# Minibinder mutations against an anti-phage deoxyguanosine triphosphatase

A tryptophan, accompanied by a proline and a tyrosine, marked one end of the binding site on the anti-phage deoxyguanosine triphosphatase from Gammaproteobacteria. The rest of the site mixed nonpolar helix and loop surfaces with charged residues, and the design facing it was a helical minibinder of 79 residues. All structures and binding effects here, however plausible, were computed rather than measured.

Target sequence: MTHCKENTWYERQGYNTTRPNEIRSEYERDLSRLIHSSAFRRLQSKTQVLGLGESDFYRTRLTHSMEVAQIGGGILSQLSKRDTDEGGKFLPDPSLMQAICLAHDIGHPPFGHGGEVALNYCMRSYGGFEGNGQTLRILSKLDKYTETNGLDPTRRLILGVLKYPASYSEVVNERAYSQLQPRSNEWLFKSSEFKPPKCYLDSEENIVRFALQPFDSDDVKLFKTVKTTALNKHKETIYKALDTTIMDLADEISYSLHDLEDAISLKMIDKKCGRSTSRTNPIYLQLANATRLI

Starting binder sequence: MSFEEFLEKILSMDDEELDEFMEEFAERHEDLFLEMEPEDNLVFIVFMLLRDGYSKEQIREMLEGAPVEEVFEILEKRR

Predicted complex (target, then binder):
Amino acid sequence: MTHCKENTWYERQGYNTTRPNEIRSEYERDLSRLIHSSAFRRLQSKTQVLGLGESDFYRTRLTHSMEVAQIGGGILSQLSKRDTDEGGKFLPDPSLMQAICLAHDIGHPPFGHGGEVALNYCMRSYGGFEGNGQTLRILSKLDKYTETNGLDPTRRLILGVLKYPASYSEVVNERAYSQLQPRSNEWLFKSSEFKPPKCYLDSEENIVRFALQPFDSDDVKLFKTVKTTALNKHKETIYKALDTTIMDLADEISYSLHDLEDAISLKMIDKKCGRSTSRTNPIYLQLANATRLI
Amino acid sequence: MSFEEFLEKILSMDDEELDEFMEEFAERHEDLFLEMEPEDNLVFIVFMLLRDGYSKEQIREMLEGAPVEEVFEILEKRR
């Protein structure tokens, strides 16, 4: 029995405003809305990392997002050719993959990792700030394409950009901020050691509920699992949806300049766990099942 | 609200006033950070860090590569 028909993934929170005689798929409409949005165009003006090395490679977040979309499309094409079993059935539409990749950075603040850490710290008592959570907020709420529902994205686009399926309140650990306090005897700033809480923001709980609505409550609870990593660090999510993992891998490849074959080799290790008679890779199977149930 | 109006308001507030304002503001003006220019974002960040007791040296380390000296001058002129 199927709870999640294909049109379930096309649903939008703001009620469908499809034009008469529209021939584009809902995902093609998502992509078109995103590309024409002011939020996407503002990526050209956002300052990349001002530290050495990284700013030279990615001068704007726009160029970066376009590279991630190209790489993500390549990964998707490769997966479609190699995997014709249950995993292959759940691969995203190409236009959807493009939209997810192009959108992934629209909420990130300027001035690199230091800017992200600083803004998160400044907002810690005011609902938090986290770039991926802000992306979700922009897409679903703030963009002016609609009055109240941002770009009014499809359910599956929202799921794809929901990079960390836990709220700020669920992951924040006040002890993580104590070492940032200016009067701490242990204050020693090393930006690579301070990771903001990776999450969506509490104000976006409704859109997350919409994205996850097709799953039963036990699957949602599992998907939103957080773990404690250290006493002085924020909690972390464990799981990502399939579409999100493809975008995340494309982002890693774009950032680190690894060639595609090296990145595929890393995924081949994960695929080997899924094909091996000695074990199954439960993370990949759980992500595929979460996406499928959508 | 313009960033200039926002900055003038928060510069005049004590800690309790700022905390109450920021809670309400963040809920009602979620788009501030979307529409702020990068320079305005930097001014906000530096102001909040100074308010929290960070030294200029700590801020320089945290925001390495950003033009924080220009921001320090802006904030000193306004108090």
């Amino acid at each position: 029995m199927t709870h999640c028909k294909e049109n379930t993934w096309y649903e939008r929170q703001g009620y469908n405003t499809t034009r008469p005689n529209e021939i584009r798929s809902e995902y093609e409409r998502d992509l078109s809305r995103l590309i024409h949005s002011s939020a996407f165009r503002r990526l050209q003006s956002k300052t990349q990392v001002l530290g050495l090395g990284e700013s030279d490679f990615y001068r704007t977040r726009l160029t970066h997002s376009m590279e991630v979309a190209q790489i993500g499309g390549g990964i998707l094409s490769q997966l479609s050719k190699r995997d014709t079993d249950e995993g292959g059935k759940f691969l995203p539409d190409p236009s959807l993959m493009q939209a997810i990749c192009l959108a992934h950075d629209i909420g990130h603040p300027p001035f690199g990792h230091g800017g992200e850490v600083a803004l998160n710290y400044c907002m810690r008592s005011y609902g938090g700030f986290e770039g991926n959570g802000q992306t979700l907020r922009i897409l679903s709420k703030l963009d002016k394409y609609t009055e109240t529902n941002g770009l009014d994205p499809t359910r599956r686009l929202i799921l794809g950009v929901l990079k960390y399926p836990a709220s700020y309140s669920e992951v924040v650990n006040e002890r993580a901020y104590s070492q940032l306090q200016p009067r701490s005897n242990e204050w020693l700033f090393k930006s690579s050691e301070f990771k903001p809480p990776k999450c969506y923001l509490d104000s976006e709980e409704n859109i997350v509920r919409f994205a996850l609505q097709p799953f039963d409550s036990d699957d949602v609870k599992l998907f939103k699992t957080v773990k404690t990593t250290a006493l002085n660090k924020h909690k972390e999510t464990i799981y990502k949806a399939l579409d999100t993992t493809i975008m995340d891998l494309a982002d890693e490849i774009s950032y680190s300049l690894h060639d595609l074959e090296d990145a595929i080799s890393l995924k081949m290790i994960d695929k080997k766990c899924g094909r091996s008679t000695s074990r199954t890779n439960p993370i990949y199977l759980q992500l595929a099942n979460a996406t499928r149930l959508i | 609200m313009s960033f200039e109006e926002f900055l003038e308001k928060i510069l005049s507030m004590d800690d309790e006033e700022l905390d109450e304002f920021m809670e309400e503001f963040a809920e009602r003006h979620e788009d501030l950070f979307l529409e702020m220019e990068p320079e305005d974002n930097l001014v906000f960040i530096v102001f909040m860090l100074l308010r929290d007791g960070y030294s200029k040296e700590q801020i320089r380390e945290m925001l390495e590569g950003a033009p924080v000296e220009e921001v320090f001058e802006i904030l000193e002129k306004r108090r």

Each variant was made from the current lead, the best binder up to that point, and compared with it.

1. Binder phenylalanine 3 was changed to valine and glutamate 30 to alanine. Phe3 had no stable target contact, while Glu30, on helix 2, lay against target Arg137 and Leu142, formed a salt bridge with Lys141 and sat near Glu204. Predicted affinity increased, and this variant became the current lead. Val3 stayed off the interface, and Ala30 still touched Arg137. Relief of repulsion from Glu204 may have outweighed the lost salt bridge, although neither mutation was tested alone.

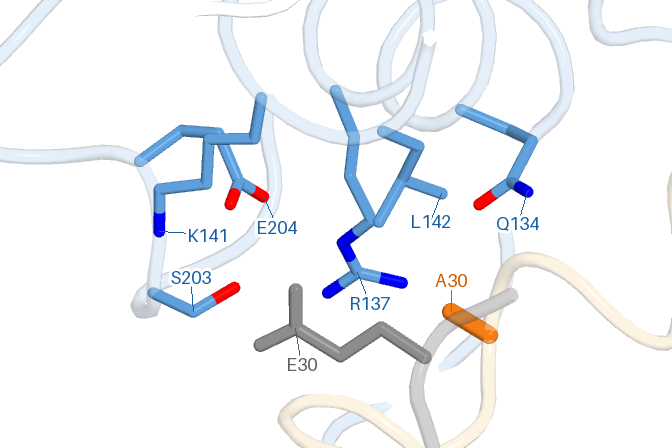
Glutamate 30 to alanine near target Arg137, Lys141, Leu142 and Glu204, with the old side chain gray, the new one orange and target residues blue. Dashes in these pictures mark polar contacts in a single prediction; the text follows the consensus of the predictions, so the two can differ.

2. On helix 4, isoleucine 59 to tyrosine was paired with methionine 62 to phenylalanine. Ile59 made no lasting contact, whereas Met62 rested on target Ala118 and Phe189. Predicted affinity was much lower, and the variant could not be placed reliably on the target. Two rigid rings may have been too bulky here, but their effects could not be separated.

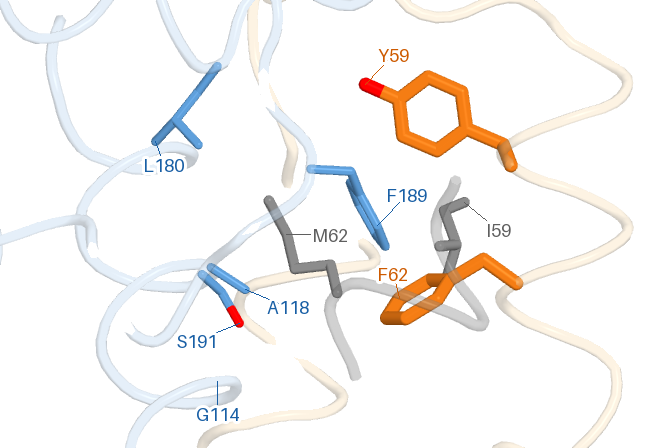
Isoleucine 59 to tyrosine and methionine 62 to phenylalanine, overlaid on the earlier pose near target Ala118 and Phe189.

3. Methionine 22, which lay against target Met123 and Tyr126, was mutated to glutamine. The change was expected to reduce affinity greatly, and no dependable binding geometry emerged. Glutamine is about as long as methionine, so its polar amide was probably a poor match for this sulfur-containing and aromatic surface.

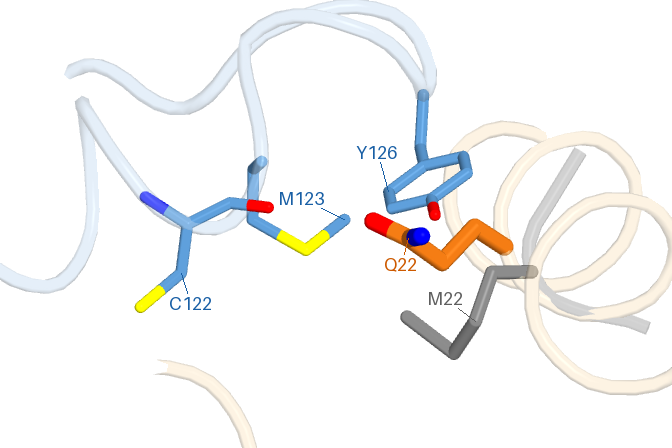
Methionine 22 to glutamine, overlaid on the earlier pose beside target Met123 and Tyr126.

4. Aspartate 19 to glutamate lengthened a helix 2 side chain that hydrogen-bonded to target Tyr126. Predicted affinity decreased sharply. Glu19 kept the hydrogen bond and also leaned on the tyrosine, so the contacts did not explain the loss.

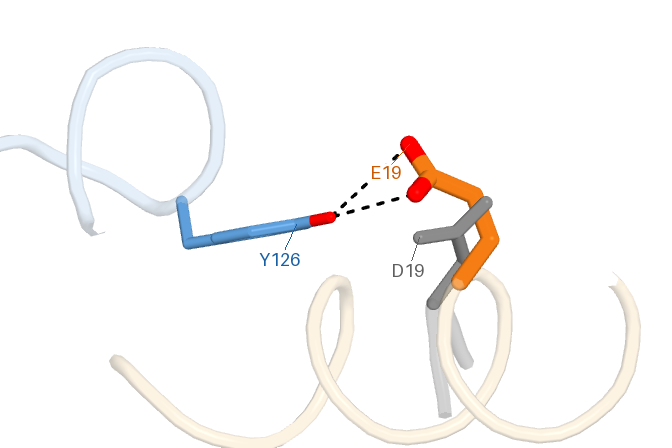
Aspartate 19 to glutamate beside target Tyr126.

5. Isoleucine 59, which had no consistent partner on the target, was changed to tryptophan. Predicted affinity was far lower, with no trustworthy model of the complex. As with tyrosine in variant 2, a large ring here may have disturbed the binder's own helix packing.

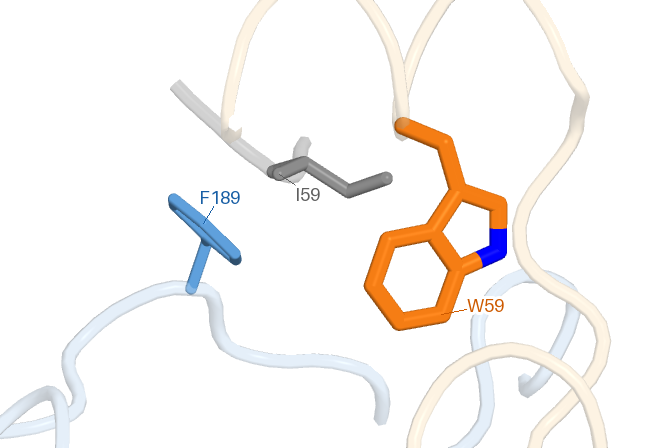
Isoleucine 59 to tryptophan, overlaid on the earlier pose near target Phe189.

6. Phenylalanine 44 to lysine replaced a helix 3 ring that covered target Leu119 and Met123. A large decrease in predicted affinity followed, and the binder's placement became uncertain. The likely cause was the exchange of a hydrophobic contact for a charge that these nonpolar residues could not stabilize.

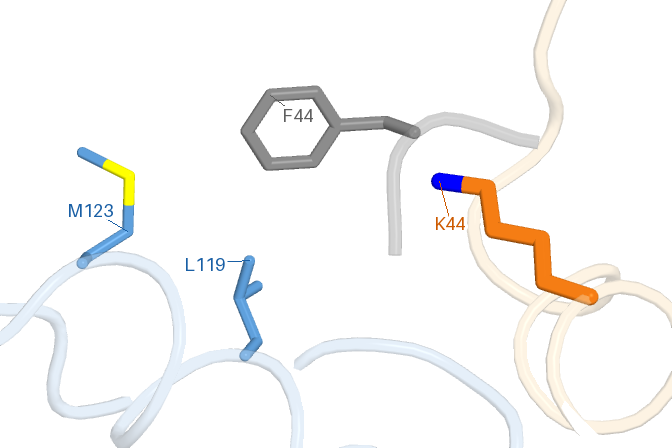
Phenylalanine 44 to lysine, overlaid on the earlier pose at target Leu119 and Met123.

7. Glutamate 35, which only grazed target Arg42, was mutated to glutamine. Predicted affinity was much lower. Gln35 made the same marginal contact, but the binder shifted on the target. Losing a longer-range attraction to the arginine may have contributed, though the direct contacts offered no explanation.

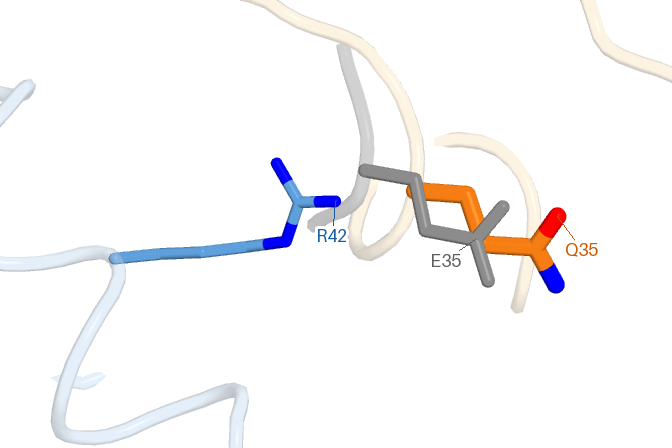
Glutamate 35 to glutamine near target Arg42.

8. Glycine 53 to isoleucine added a side chain in the loop after helix 3, where the binder brushed target Pro182. This was expected to reduce affinity severely, and no clear binding mode was found. Glycine permits backbone angles that are unfavorable for isoleucine, and the turn may have depended on them.

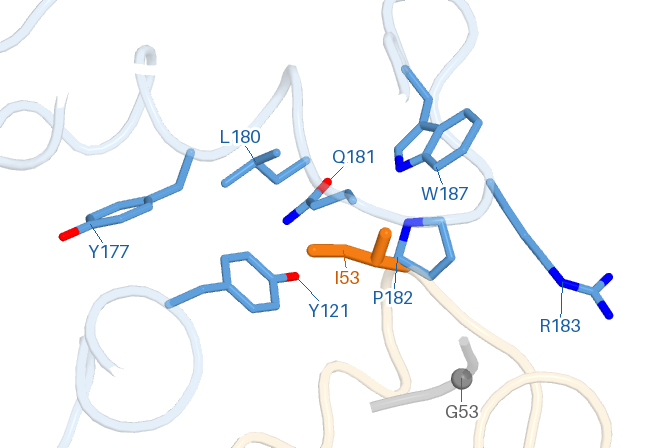
Glycine 53 to isoleucine, overlaid on the earlier pose near target Tyr121, Pro182 and Trp187.

9. Phenylalanine 33, on helix 2, was changed to tryptophan. Its ring had sat against target Leu119, Met123 and Phe129. Predicted affinity was higher, making this the current lead. Trp33 kept those partners, and binder Ala30 gained contact with target Leu142. The broader indole ring probably filled the same hydrophobic patch more completely.

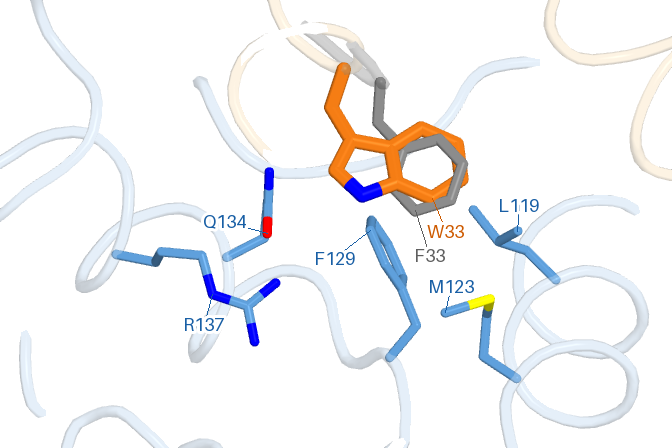
Phenylalanine 33 to tryptophan among target Leu119, Met123, Phe129 and Gln134.

10. Binder leucine 42, a helix 3 residue touching target Phe111, was mutated to tyrosine. Predicted affinity decreased. Tyr42 still met Phe111, but contacts changed along helix 2. Binder Ala26 and Ala30 gained backbone hydrogen bonds to target Arg137 and Gln134, respectively, and binder Asp31 replaced Ala30 against target Leu142. Binder Glu23 lost target Tyr126, and binder Trp33 lost target Met123. Accommodating the ring may have cost more in packing than the new bonds returned.

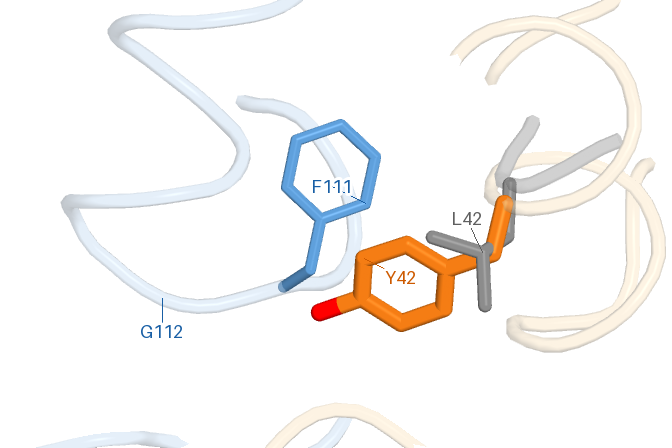
Leucine 42 to tyrosine beside target Phe111 and Gly112.

11. Alanine 30 to phenylalanine was combined with leucine 63 to glutamate. Ala30 had touched target Leu142, while Leu63 skimmed target Gly114, Gly115 and Ala118. The pair was expected to reduce affinity. The binder moved, with Phe30 reaching target Met123, Phe129 and Gln134 and Glu63 just grazing Gly114. Binder Trp33 lost Met123 and Phe129, and binder Gln58 lost its hydrogen bond to target Pro182. Phe30 may have competed with Trp33 for one patch, though the new charge could also have mattered.

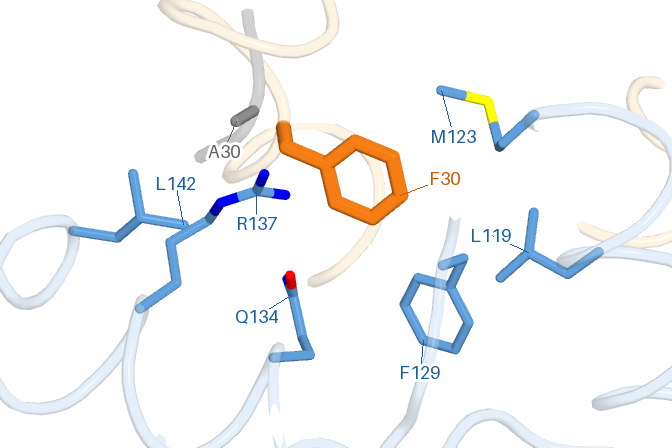
Alanine 30 to phenylalanine near target Met123, Phe129, Gln134 and Leu142.

12. Glutamine 58 to serine shortened a helix 4 residue that lay against target Pro182 and Trp187 and hydrogen-bonded to the proline's backbone. Predicted affinity was lower. Ser58 retained only a faint contact with Trp187, apparently being too short to supply either the bond or the packing.

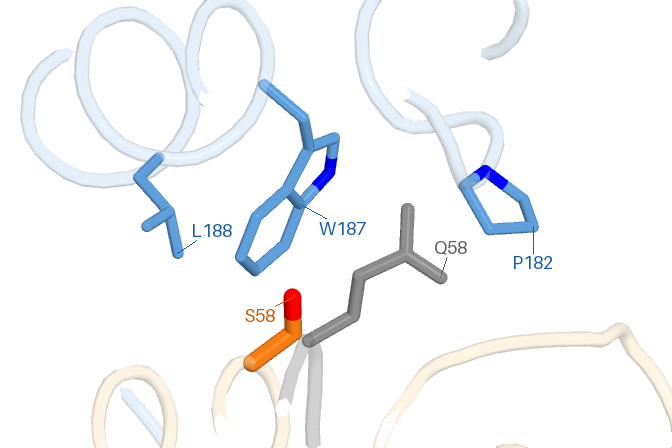
Glutamine 58 to serine beside target Pro182 and Trp187.

13. Leucine 49, which reached from helix 3 to target Tyr121 and Cys122, was mutated to alanine. Predicted affinity decreased steeply, and the complex could not be modelled with confidence. A lone methyl group probably left a gap where leucine had covered the target helix.

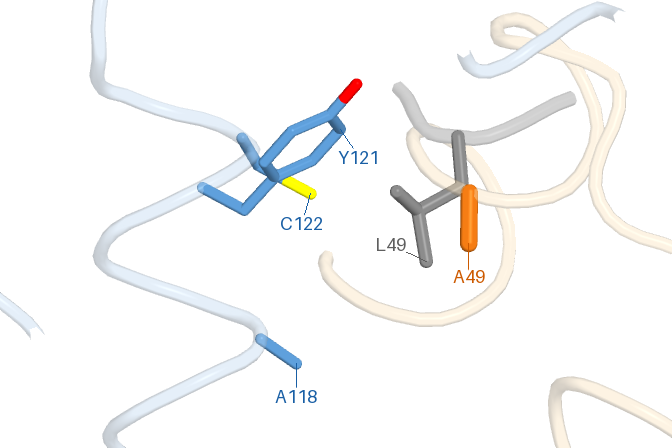
Leucine 49 to alanine near target Ala118, Tyr121 and Cys122.

14. Methionine 36 to proline came together with aspartate 52 to glutamine. Met36, in a loop, lightly touched target Arg42, and Asp52, on helix 3, formed a salt bridge with target Arg124. Predicted affinity was far lower, and the binder had no well-defined position. Proline may have strained the loop, or glutamine may have fitted poorly beside the arginine; this variant could not distinguish the two.

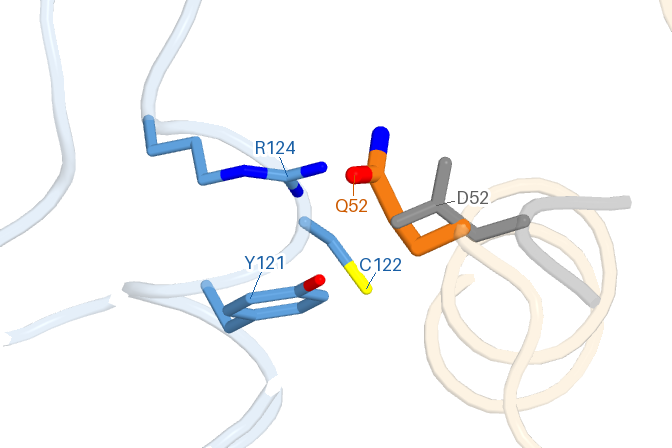
Aspartate 52 to glutamine, overlaid on the earlier pose near target Tyr121 and Arg124.

15. Methionine 36, with its glancing contact to target Arg42, was next changed to leucine. The mutation was expected to reduce affinity. Leu36 had no persistent target contact, binder Asp31 picked up target Leu142, and binder Trp33 lost target Phe129. A branched side chain in this loop may have altered how the neighboring helix sat.

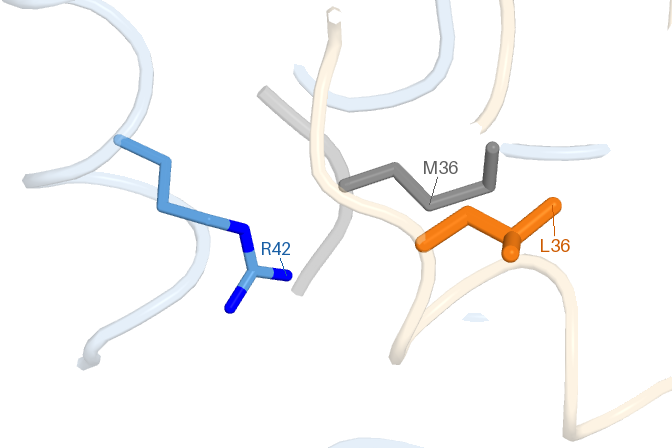
Methionine 36 to leucine near target Arg42.

16. Glutamate 61 to isoleucine altered a helix 4 position just within reach of target Trp187. Predicted affinity decreased greatly, leaving no reliable bound structure. The original contact was too slight to account for a loss of this size.

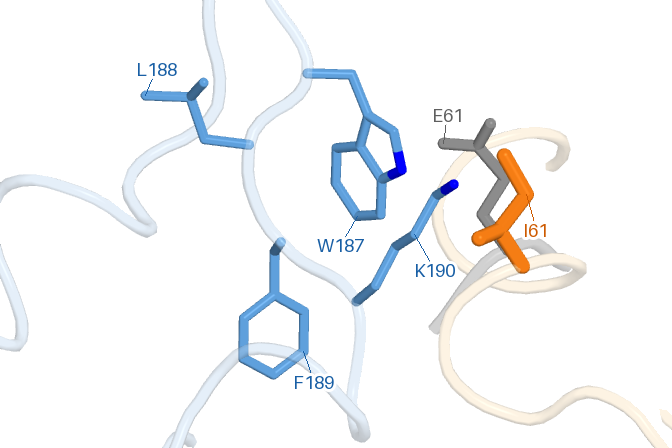
Glutamate 61 to isoleucine near target Trp187, Phe189 and Lys190.

17. Aspartate 52, the salt-bridge partner of target Arg124, was mutated to asparagine. This was expected to enhance affinity greatly, and the variant became the current lead. Asn52 hydrogen-bonded to Arg124 and settled against target Tyr121. Binder Leu49 traded Tyr121 for target Ala118, and binder Pro38 lost target Phe111. A neutral amide may have been easier to bury beside the tyrosine while still engaging the arginine. The glutamine in variant 14 was also neutral, but it was longer and came with a second mutation.

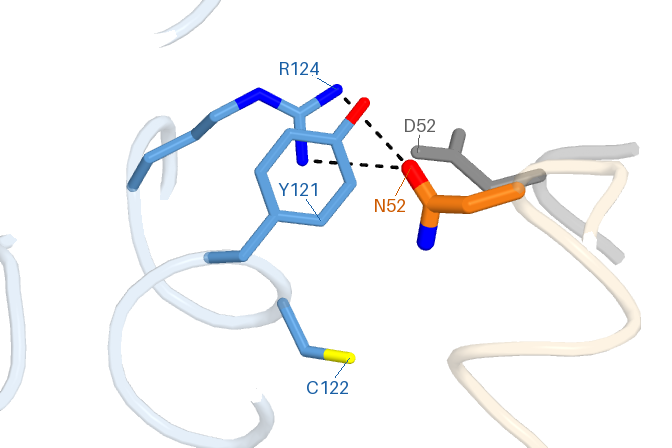
Aspartate 52 to asparagine beside target Tyr121, Cys122 and Arg124.

Variant 17 was the best design overall, with much higher predicted affinity than the start and a confidently modelled interface. It carried phenylalanine 3 to valine, glutamate 30 to alanine, phenylalanine 33 to tryptophan and aspartate 52 to asparagine.

Final binder sequence: MSVEEFLEKILSMDDEELDEFMEEFAERHADLWLEMEPEDNLVFIVFMLLRNGYSKEQIREMLEGAPVEEVFEILEKRR

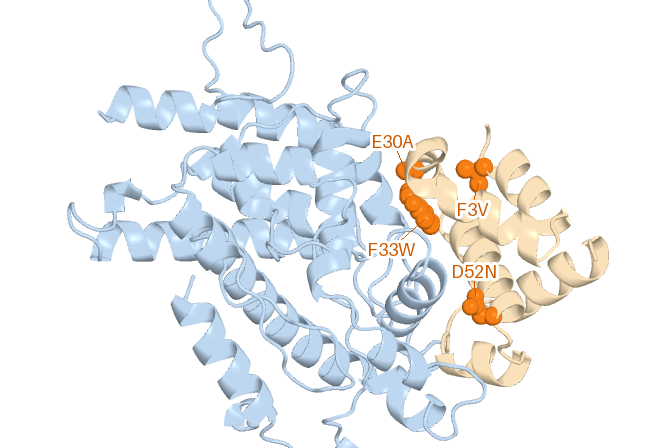
The final complex, with the target pale blue, the binder pale orange and side chains that differ from the start as orange spheres.

The predictions favored a hydrophobic center, with binder Met22, Trp33, Phe44 and Leu49 covering target Ala118, Leu119, Cys122, Met123 and Phe129. Around it they favored polar side chains of particular lengths: aspartate at 19 for target Tyr126, asparagine at 52 for target Tyr121 and Arg124, and glutamine at 58 for target Pro182 and Trp187. Leucine was preferred to tyrosine against target Phe111, and paired mutations suggested a small, neutral residue at binder position 30. Binder Tyr54 also engaged the Trp187 end of the site but was never varied.

On this computed evidence, the changes to avoid were polar or undersized residues in the hydrophobic center and large rings at binder position 59. The predictions also favored keeping binder Glu35, Met36, Gly53 and Glu61, even though these residues scarcely touched the target.